User: Let's work on a nanobody aimed at the YCII-related domain protein from an unclassified Syntrophaceae bacterium. Residues are numbered sequentially along each chain as shown.
Target sequence: MVIITSRYTKPLEVIDSLLAEHRAFLAEHYRQSKFIVSGPQNPRVGGAILATVGIDEAREIMKKDPFTVHGAAEYSFIEFTPGSHDPRFACFLK
Starting nanobody: EVQLVESGGGLVRAGGSLRLSCAASLRSPSIIILMMGWFRQDPGKEREFVAAILKGTGGTSYPDSVKGRFTISKDNARNAVYLQMNNLKPEDTAVYYCAVDVLYTDDLEMERYWGQGTQVTVSS

The predicted pose of the binder on its target:
């Protein structure tokens, strides 16, 4: 399981201009159940994604993100092994 | 937007079985189903999670109270989900609600839709 965080490298006006493409990218990976939850950080300096996949796959996926393609964000990845979870979360672990 | 059709409830003796069904109808191609499942509610109590299945992977979740006795399954072609309930106990008596979580692909809004509920009664 991977925590993906980003830092925006361009002004928010540029980020906002790419949101429609970014949302289409996110929707595809939600459709595949590869993304669990995503959203902007507070303060809005980047975003966060929780993903069901391993770190190598997460890196490949994020190469397709419009923010990456347009040089508007840089991504960091934290792979972890879920040790404990709410019973409702089990479906994301298999 | 999303319409749910539930069936399969009823009265059964302890140790018996029932199978619940829920089918979702989507009115737009911009709506995708992420997850389907069931909750249950006794009178005077809060709604309790019973089972869920991810449409994308088929991954399932159950609380300990039903694990090993209940099995959730899906039919992606019909946008349907089924709950096989075996070895039923009087404490399984409740109204069972189908729940469907959807994503609106245009704006990434998520919404949960609830069925009308079906009564399951387990007598001693």
């Amino acid at each position: 399981m991977v925590i993906i965080t980003s830092r925006y490298t361009k002004p928010l006006e540029v980020i906002d201009s790419l949101l429609a493409e970014h949302r289409a990218f996110l929707a595809e990976h939600y459709r595949q159940s590869k993304f669990i939850v995503s959203g902007p950080q507070n303060p809005r300096v980047g975003g966060a994604i929780l993903a069901t996949v391993g770190i190598d796959e997460a890196r490949e996926i994020m190469k397709k993100d419009p923010f990456t393609v347009h040089g508007a964000a840089e991504y960091s990845f934290i792979e972890f092994t879920p040790g404990s979870h709410d019973p409702r979360f089990a479906c994301f672990l298999k | 937007e999303v319409q749910l059709v539930e069936s399969g409830g009823g009265l059964v003796r302890a140790g018996g079985s029932l199978r619940l069904s829920c089918a979702a109808s989507l009115r737009s191609p911009s709506i995708i189903i992420l997850m389907m499942g069931w909750f249950r509610q006794d009178p005077g109590k809060e709604r309790e999670f019973v089972a869920a299945i991810l449409k994308g992977t088929g991954g399932t979740s159950y609380p300990d109270s039903v694990k090993g006795r209940f099995t959730i399954s899906k039919d992606n072609a019909r946008n349907a989900v089924y709950l096989q309930m075996n070895n039923l106990k009087p404490e399984d008596t409740a109204v069972y609600y189908c729940a469907v979580d959807v994503l609106y692909t245009d704006d990434l809004e998520m919404e949960r839709y609830w069925g009308q509920g079906t009564q399951v009664t387990v007598s001693s």
How does this design sit on the target?

Model: In the model, it covers two neighbouring stretches of the target: a helix with R23, L26, A27, Y30 and R31, and a segment running from R88 to F92. From CDR1, I32 lies against R31, L34 against Y30, and M35 against F92. The framework residue F49 rests on R88. In CDR2, L54 covers C91 and F92, T60 pairs backbone to backbone with C91, and S61 hydrogen-bonds to the backbone of R88, A90 and C91. CDR3 supplies L103, T105, L108 and M110, which cluster around R23, L26, A27 and Y30. All of this, structures and binding effects alike, is computed and would need experiments to confirm it.

User: Start with CDR1. Should L34I be considered a gain-of-binding mutation?

Model: No, binding is predicted to be neutral, so the starting sequence remains the working design. L34 is a binder residue lying against the target's Y30, and I34 does the same. Leucine and isoleucine are similar in size and equally greasy, which probably explains why so little changes.

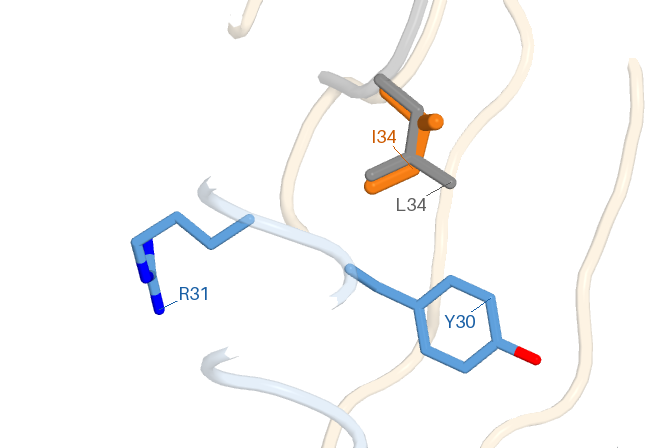
L34I beside target residues Y30 and R31, with the old side chain in gray, the new one in orange and the target's residues in blue. Each close-up shows one of several predicted models, with close polar atoms joined by dashes; the description keeps to bonds found in a majority of the models.

User: Now CDR3. Would T105Y strengthen how the binder grips the target?

Model: No, predicted binding stays roughly where it was, and the working design is unchanged. T105 touches the target's A27, and Y105 touches the same residue and no other. The larger aromatic ring picks up no additional partner, which may be why its size brings no benefit.

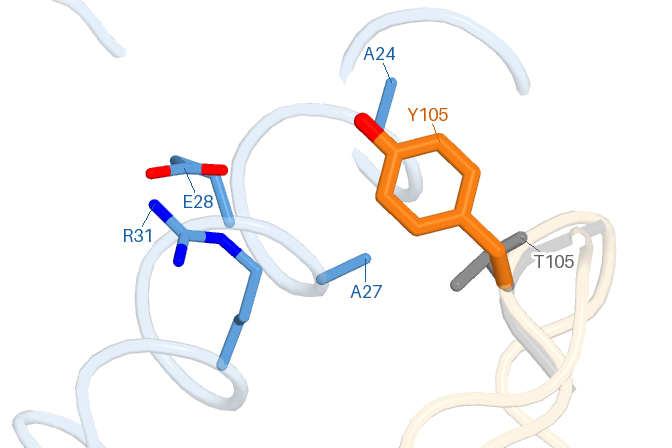
T105Y in CDR3, shown with target residues A24, A27, E28 and R31.

User: Does T57A, in CDR2, weaken or strengthen the association of the binder with the target?

Model: It does neither, according to the predictions, and the working design stays as it is. T57 makes only slight contact with the target's Q32, S33 and C91. In the A57 candidate, the binder's backbone at this position hydrogen-bonds to S33. That bond doesn't depend on the side chain, and the threonine was contributing little, so a near-even trade is a reasonable reading.

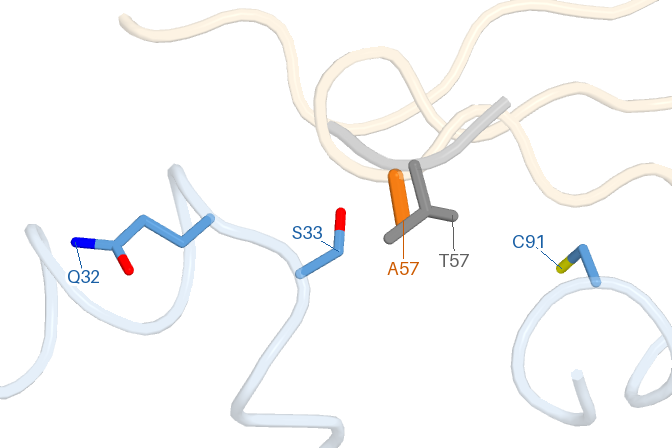
T57A in CDR2, shown with target residues Q32, S33 and C91.

User: L108 sits in CDR3, against the helix. Would L108R disrupt binding to the target?

Model: Yes, binding is predicted to be weaker, so the mutation is not carried forward. L108 nestles against the target's R23, L26 and A27. R108 keeps R23 and reaches A24, but loses L26 and A27, and nearby T105 lets go of A27 too. The likely problem is charge: arginine brings a positive group up to the target's own R23 while giving up greasy contacts.

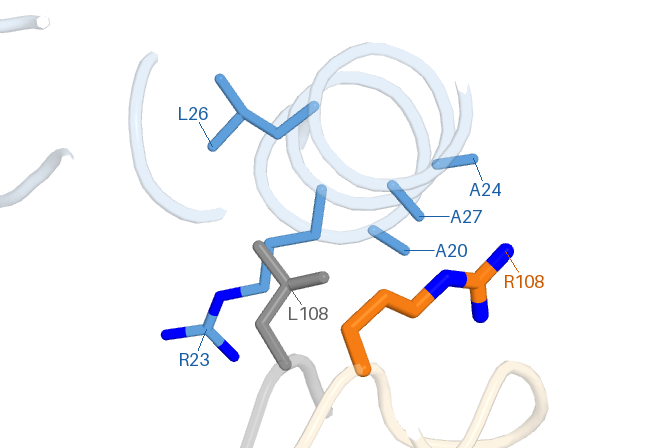
L108R in CDR3, shown with target residues A20, R23, A24, L26 and A27.

User: We are deciding which designs to keep. Should the M35E candidate, changed in CDR1, bind the target worse than the working design?

Model: Yes, much worse, by prediction, and M35 is retained. M35 rests against the target's F92, a greasy pairing. The model doesn't settle on a reliable arrangement for the E35 candidate, so there are no new contacts to interpret. The inference has to rest on the chemistry: a negatively charged glutamate is a poor replacement for methionine beside an aromatic ring.

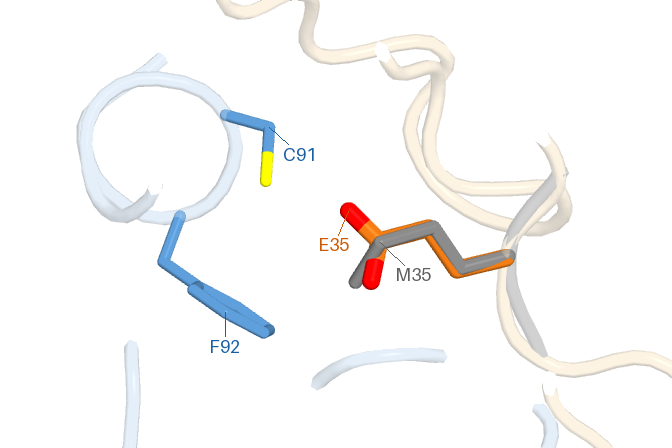
M35E laid onto the earlier design's pose, shown with target residues C91 and F92.

User: Back to position 108. Is binding gained or reduced with L108F?

Model: Gained, in the predictions, so F108 becomes part of the working design. L108 covers R23, L26 and A27 on the target; F108 holds all three and adds Y30. T105 loses its contact with A27 along the way, but the balance is still predicted to be favourable. A broad aromatic side chain plausibly suits this spot because it can cover more of the helix while staying uncharged.

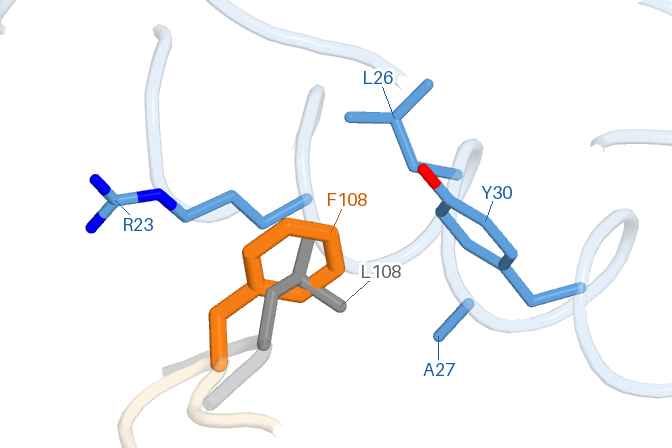
L108F in CDR3, shown with target residues R23, L26, A27 and Y30.

User: With F108 in place, should L34Y be considered a gain-of-binding mutation?

Model: No, it is predicted to lose a great deal of binding, and L34 stays. L34 sits firmly against the target's Y30, whereas Y34 only grazes Y30 and S33. The loss spreads within the binder, since M110 in CDR3 also gives up its contact with Y30. Tyrosine is bulkier and more polar than leucine, and probably fits poorly here.

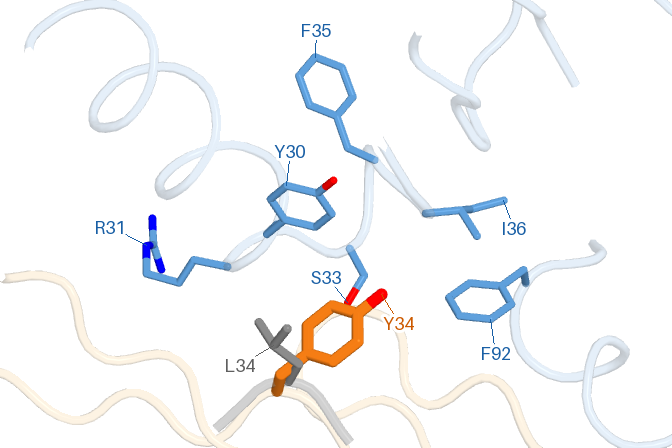
L34Y in CDR1, shown with target residues Y30, R31, S33, F35, I36 and F92.

User: Would D107P, next to F108 in CDR3, strengthen how the binder grips the target?

Model: No, the predicted grip is about the same, and D107 remains in the working design. Neither D107 nor P107 has a lasting contact with the target. Proline can stiffen a loop, but no benefit shows up here; with nothing touching the target at this position, a small effect is unsurprising.

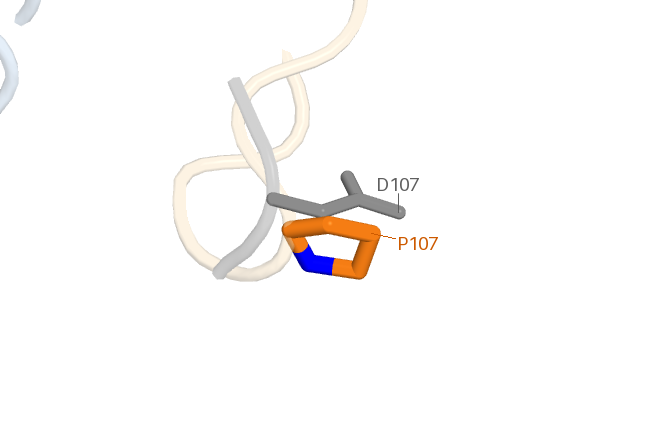
D107P in CDR3, where no target residue is close enough to be drawn.

User: Does L103T, also in CDR3, weaken or strengthen the association of the binder with the target?

Model: It weakens it severely, by prediction, so L103 is kept. In the working design L103 lies against the target's A27. T103 has no stable contact with the target at all. The disturbance travels, too: F108 gives up L26 and Y30 and moves onto A24, and the backbone hydrogen bond from G56 to S33 disappears. Threonine is smaller and more polar than leucine, so it probably can't fill this greasy position.

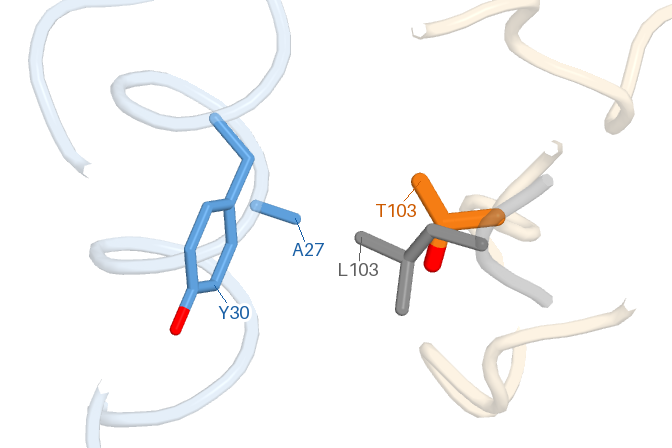
L103T in CDR3, shown with target residues A27 and Y30.

User: Would L34F, which keeps position 34 greasy, disrupt binding to the target?

Model: Yes, the model predicts a large loss, and L34 stays again. L34 rests squarely on the target's Y30, while F34 only brushes Y30 and S33. Phenylalanine is as greasy as leucine, so polarity can't be the explanation here. The bulk or shape of the ring is the more likely culprit, which also fits the result for Y34.

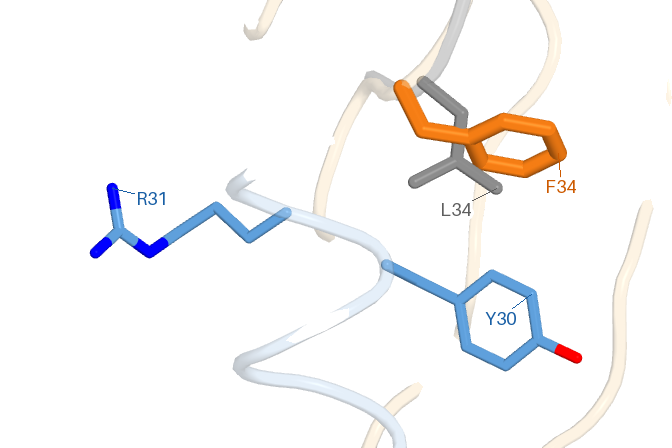
L34F in CDR1, shown with target residues Y30 and R31.

User: What about a larger side chain at 103? Should the L103Y candidate bind the target worse than the working design?

Model: Yes, far worse is the prediction, and L103 remains. Unlike T103, Y103 does keep the contact with the target's A27. Its surroundings still suffer the same losses: F108 trades L26 and Y30 for A24, and the G56 backbone bond to S33 is gone. So touching A27 isn't enough. Threonine is smaller than leucine and tyrosine larger, which suggests that this position is sensitive to size in both directions.

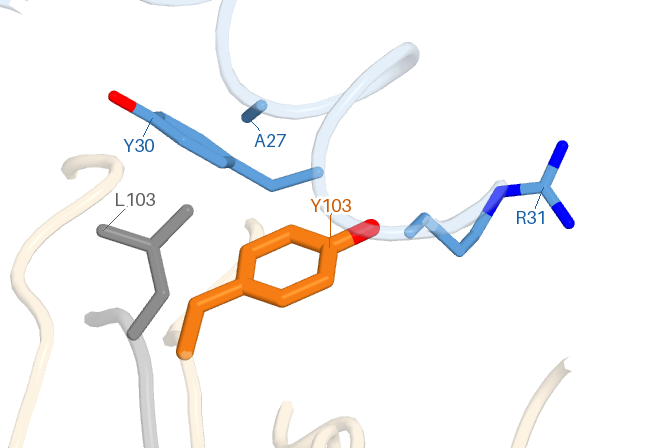
L103Y in CDR3, shown with target residues A27, Y30 and R31.

User: M110 is the other CDR3 residue facing Y30. Is binding gained or reduced with M110F?

Model: Gained, by prediction, and F110 joins F108 in the working design. M110 and F110 both lie against the target's Y30, so the list of contacts is the same before and after and doesn't explain the improvement by itself. One plausible reason is that an aromatic ring makes a better partner for the tyrosine than methionine's flexible chain.

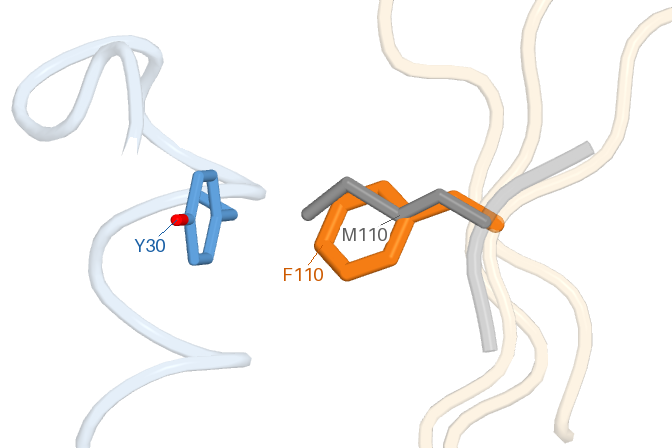
M110F in CDR3, shown with target residue Y30.

User: Moving to CDR2, should S61R be considered a gain-of-binding mutation?

Model: No, it is predicted to lose binding, so S61 stays. S61 hydrogen-bonds to the backbone of the target's R88 and C91 and lies against both residues. R61 keeps the bond to R88 but loses the one to C91, resting on R88 and A90 instead. Elsewhere in the binder, M35 leaves F92, F49 leaves R88, and T60 loses its backbone pairing with C91. A long, positively charged side chain next to the target's R88 is probably both too big and wrongly charged.

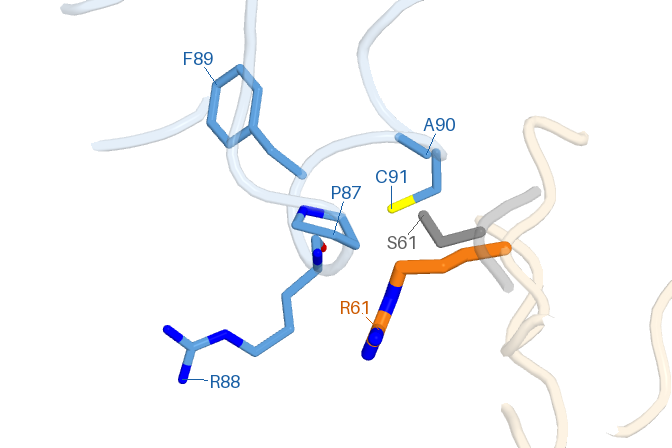
S61R in CDR2, shown with target residues P87, R88, F89, A90 and C91.

User: Would L34H strengthen how the binder grips the target?

Model: No, it is predicted to weaken the grip greatly, and L34 holds its place. As with Y34 and F34, the firm contact with the target's Y30 shrinks to a light touch on Y30 and S33. Histidine is also a ring, and a more polar one than phenylalanine, so it probably shares the problem of shape and loses greasiness as well.

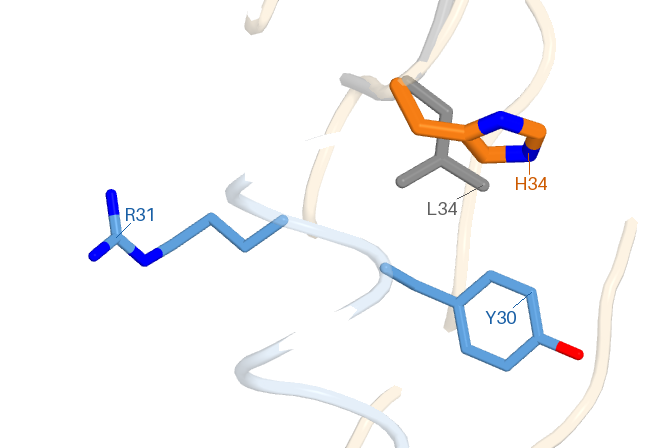
L34H in CDR1, shown with target residues Y30 and R31.

User: Does G56A, in CDR2, weaken or strengthen the association of the binder with the target?

Model: It strengthens it, in the predictions, and A56 enters the working design. G56 offers a backbone hydrogen bond to the target's S33. A56 gives that up and lies against Q32 instead, while S61 gains a hydrogen bond to the backbone of A90. Glycine has no side chain to offer, so alanine's small methyl group may help by adding contact without much bulk.

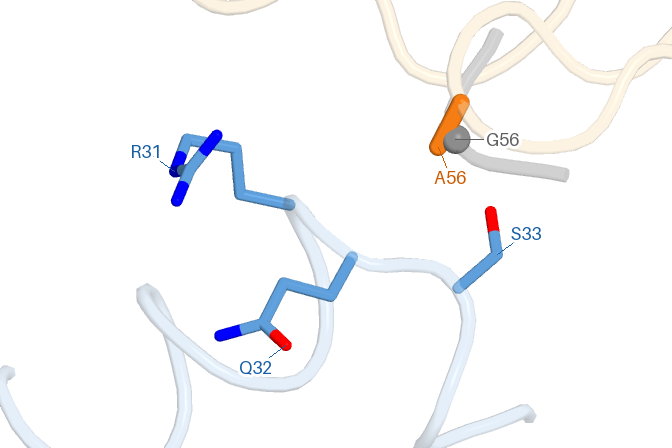
G56A in CDR2, shown with target residues R31, Q32 and S33.

User: Would T60W, a few residues along in CDR2, disrupt binding to the target?

Model: No, predicted binding looks undisturbed, but it isn't improved either, so T60 stays. T60 pairs backbone to backbone with the target's C91, and W60 preserves that pairing while its side chain also lies against K94. The important link here probably belongs to the backbone, which would explain why a much larger side chain is tolerated. The extra contact with K94 brings no predicted gain.

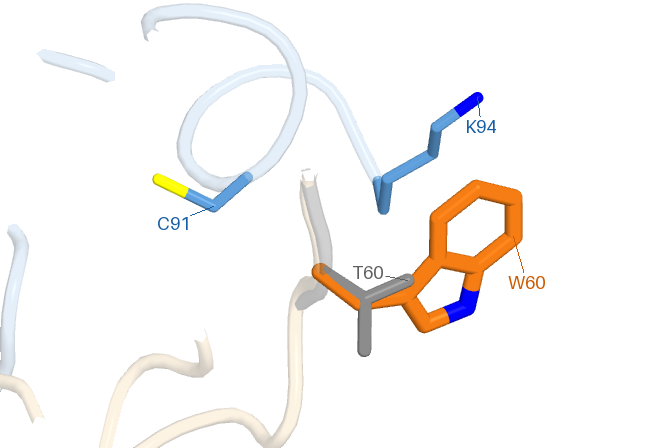
T60W in CDR2, shown with target residues C91 and K94.

User: Where does that leave the working design, and what does this target want from a binder?

Model: The best design carries L108F, M110F and G56A, and is predicted to bind far better than the starting nanobody.
Final nanobody: EVQLVESGGGLVRAGGSLRLSCAASLRSPSIIILMMGWFRQDPGKEREFVAAILKATGGTSYPDSVKGRFTISKDNARNAVYLQMNNLKPEDTAVYYCAVDVLYTDDFEFERYWGQGTQVTVSS

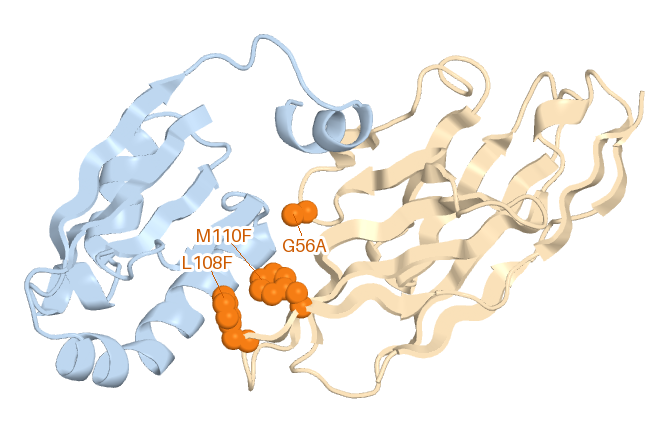
The whole final complex, with the target in pale blue, the binder in pale orange, and the changed side chains F108, F110 and A56 as orange spheres.

The predictions favor a greasy, closely fitted surface against the target's helix from R23 to Y30. Position 108 does best with phenylalanine, manages with leucine and suffers with arginine. Position 110 favors phenylalanine over methionine against Y30. Aromatic rings aren't welcome everywhere, though: position 34 accepts leucine or isoleucine, but tyrosine, phenylalanine and histidine all carry a large predicted cost. Position 103 wants leucine, with threonine and tyrosine both predicted to be far worse.

Along the target's R88 to F92 segment, position 35 should stay greasy beside F92; glutamate is the one replacement tried, and it fares very badly in the predictions. Position 61 favors a small polar serine that can bond to the target's backbone, not a bulky arginine. Position 60 seems to matter mainly for its backbone pairing with C91. At 56, a small alanine is favored over glycine.

Positions 57, 105 and 107 look forgiving, at least for the single mutation tried at each. I32, F49 and L54 also touch the target, but they were never varied, so keeping them is caution, not a tested lesson. Above all, the predictions advise against placing positive charge near R23 or R88, and against assuming that a bigger side chain, or one more contact, will bring a predicted gain in binding.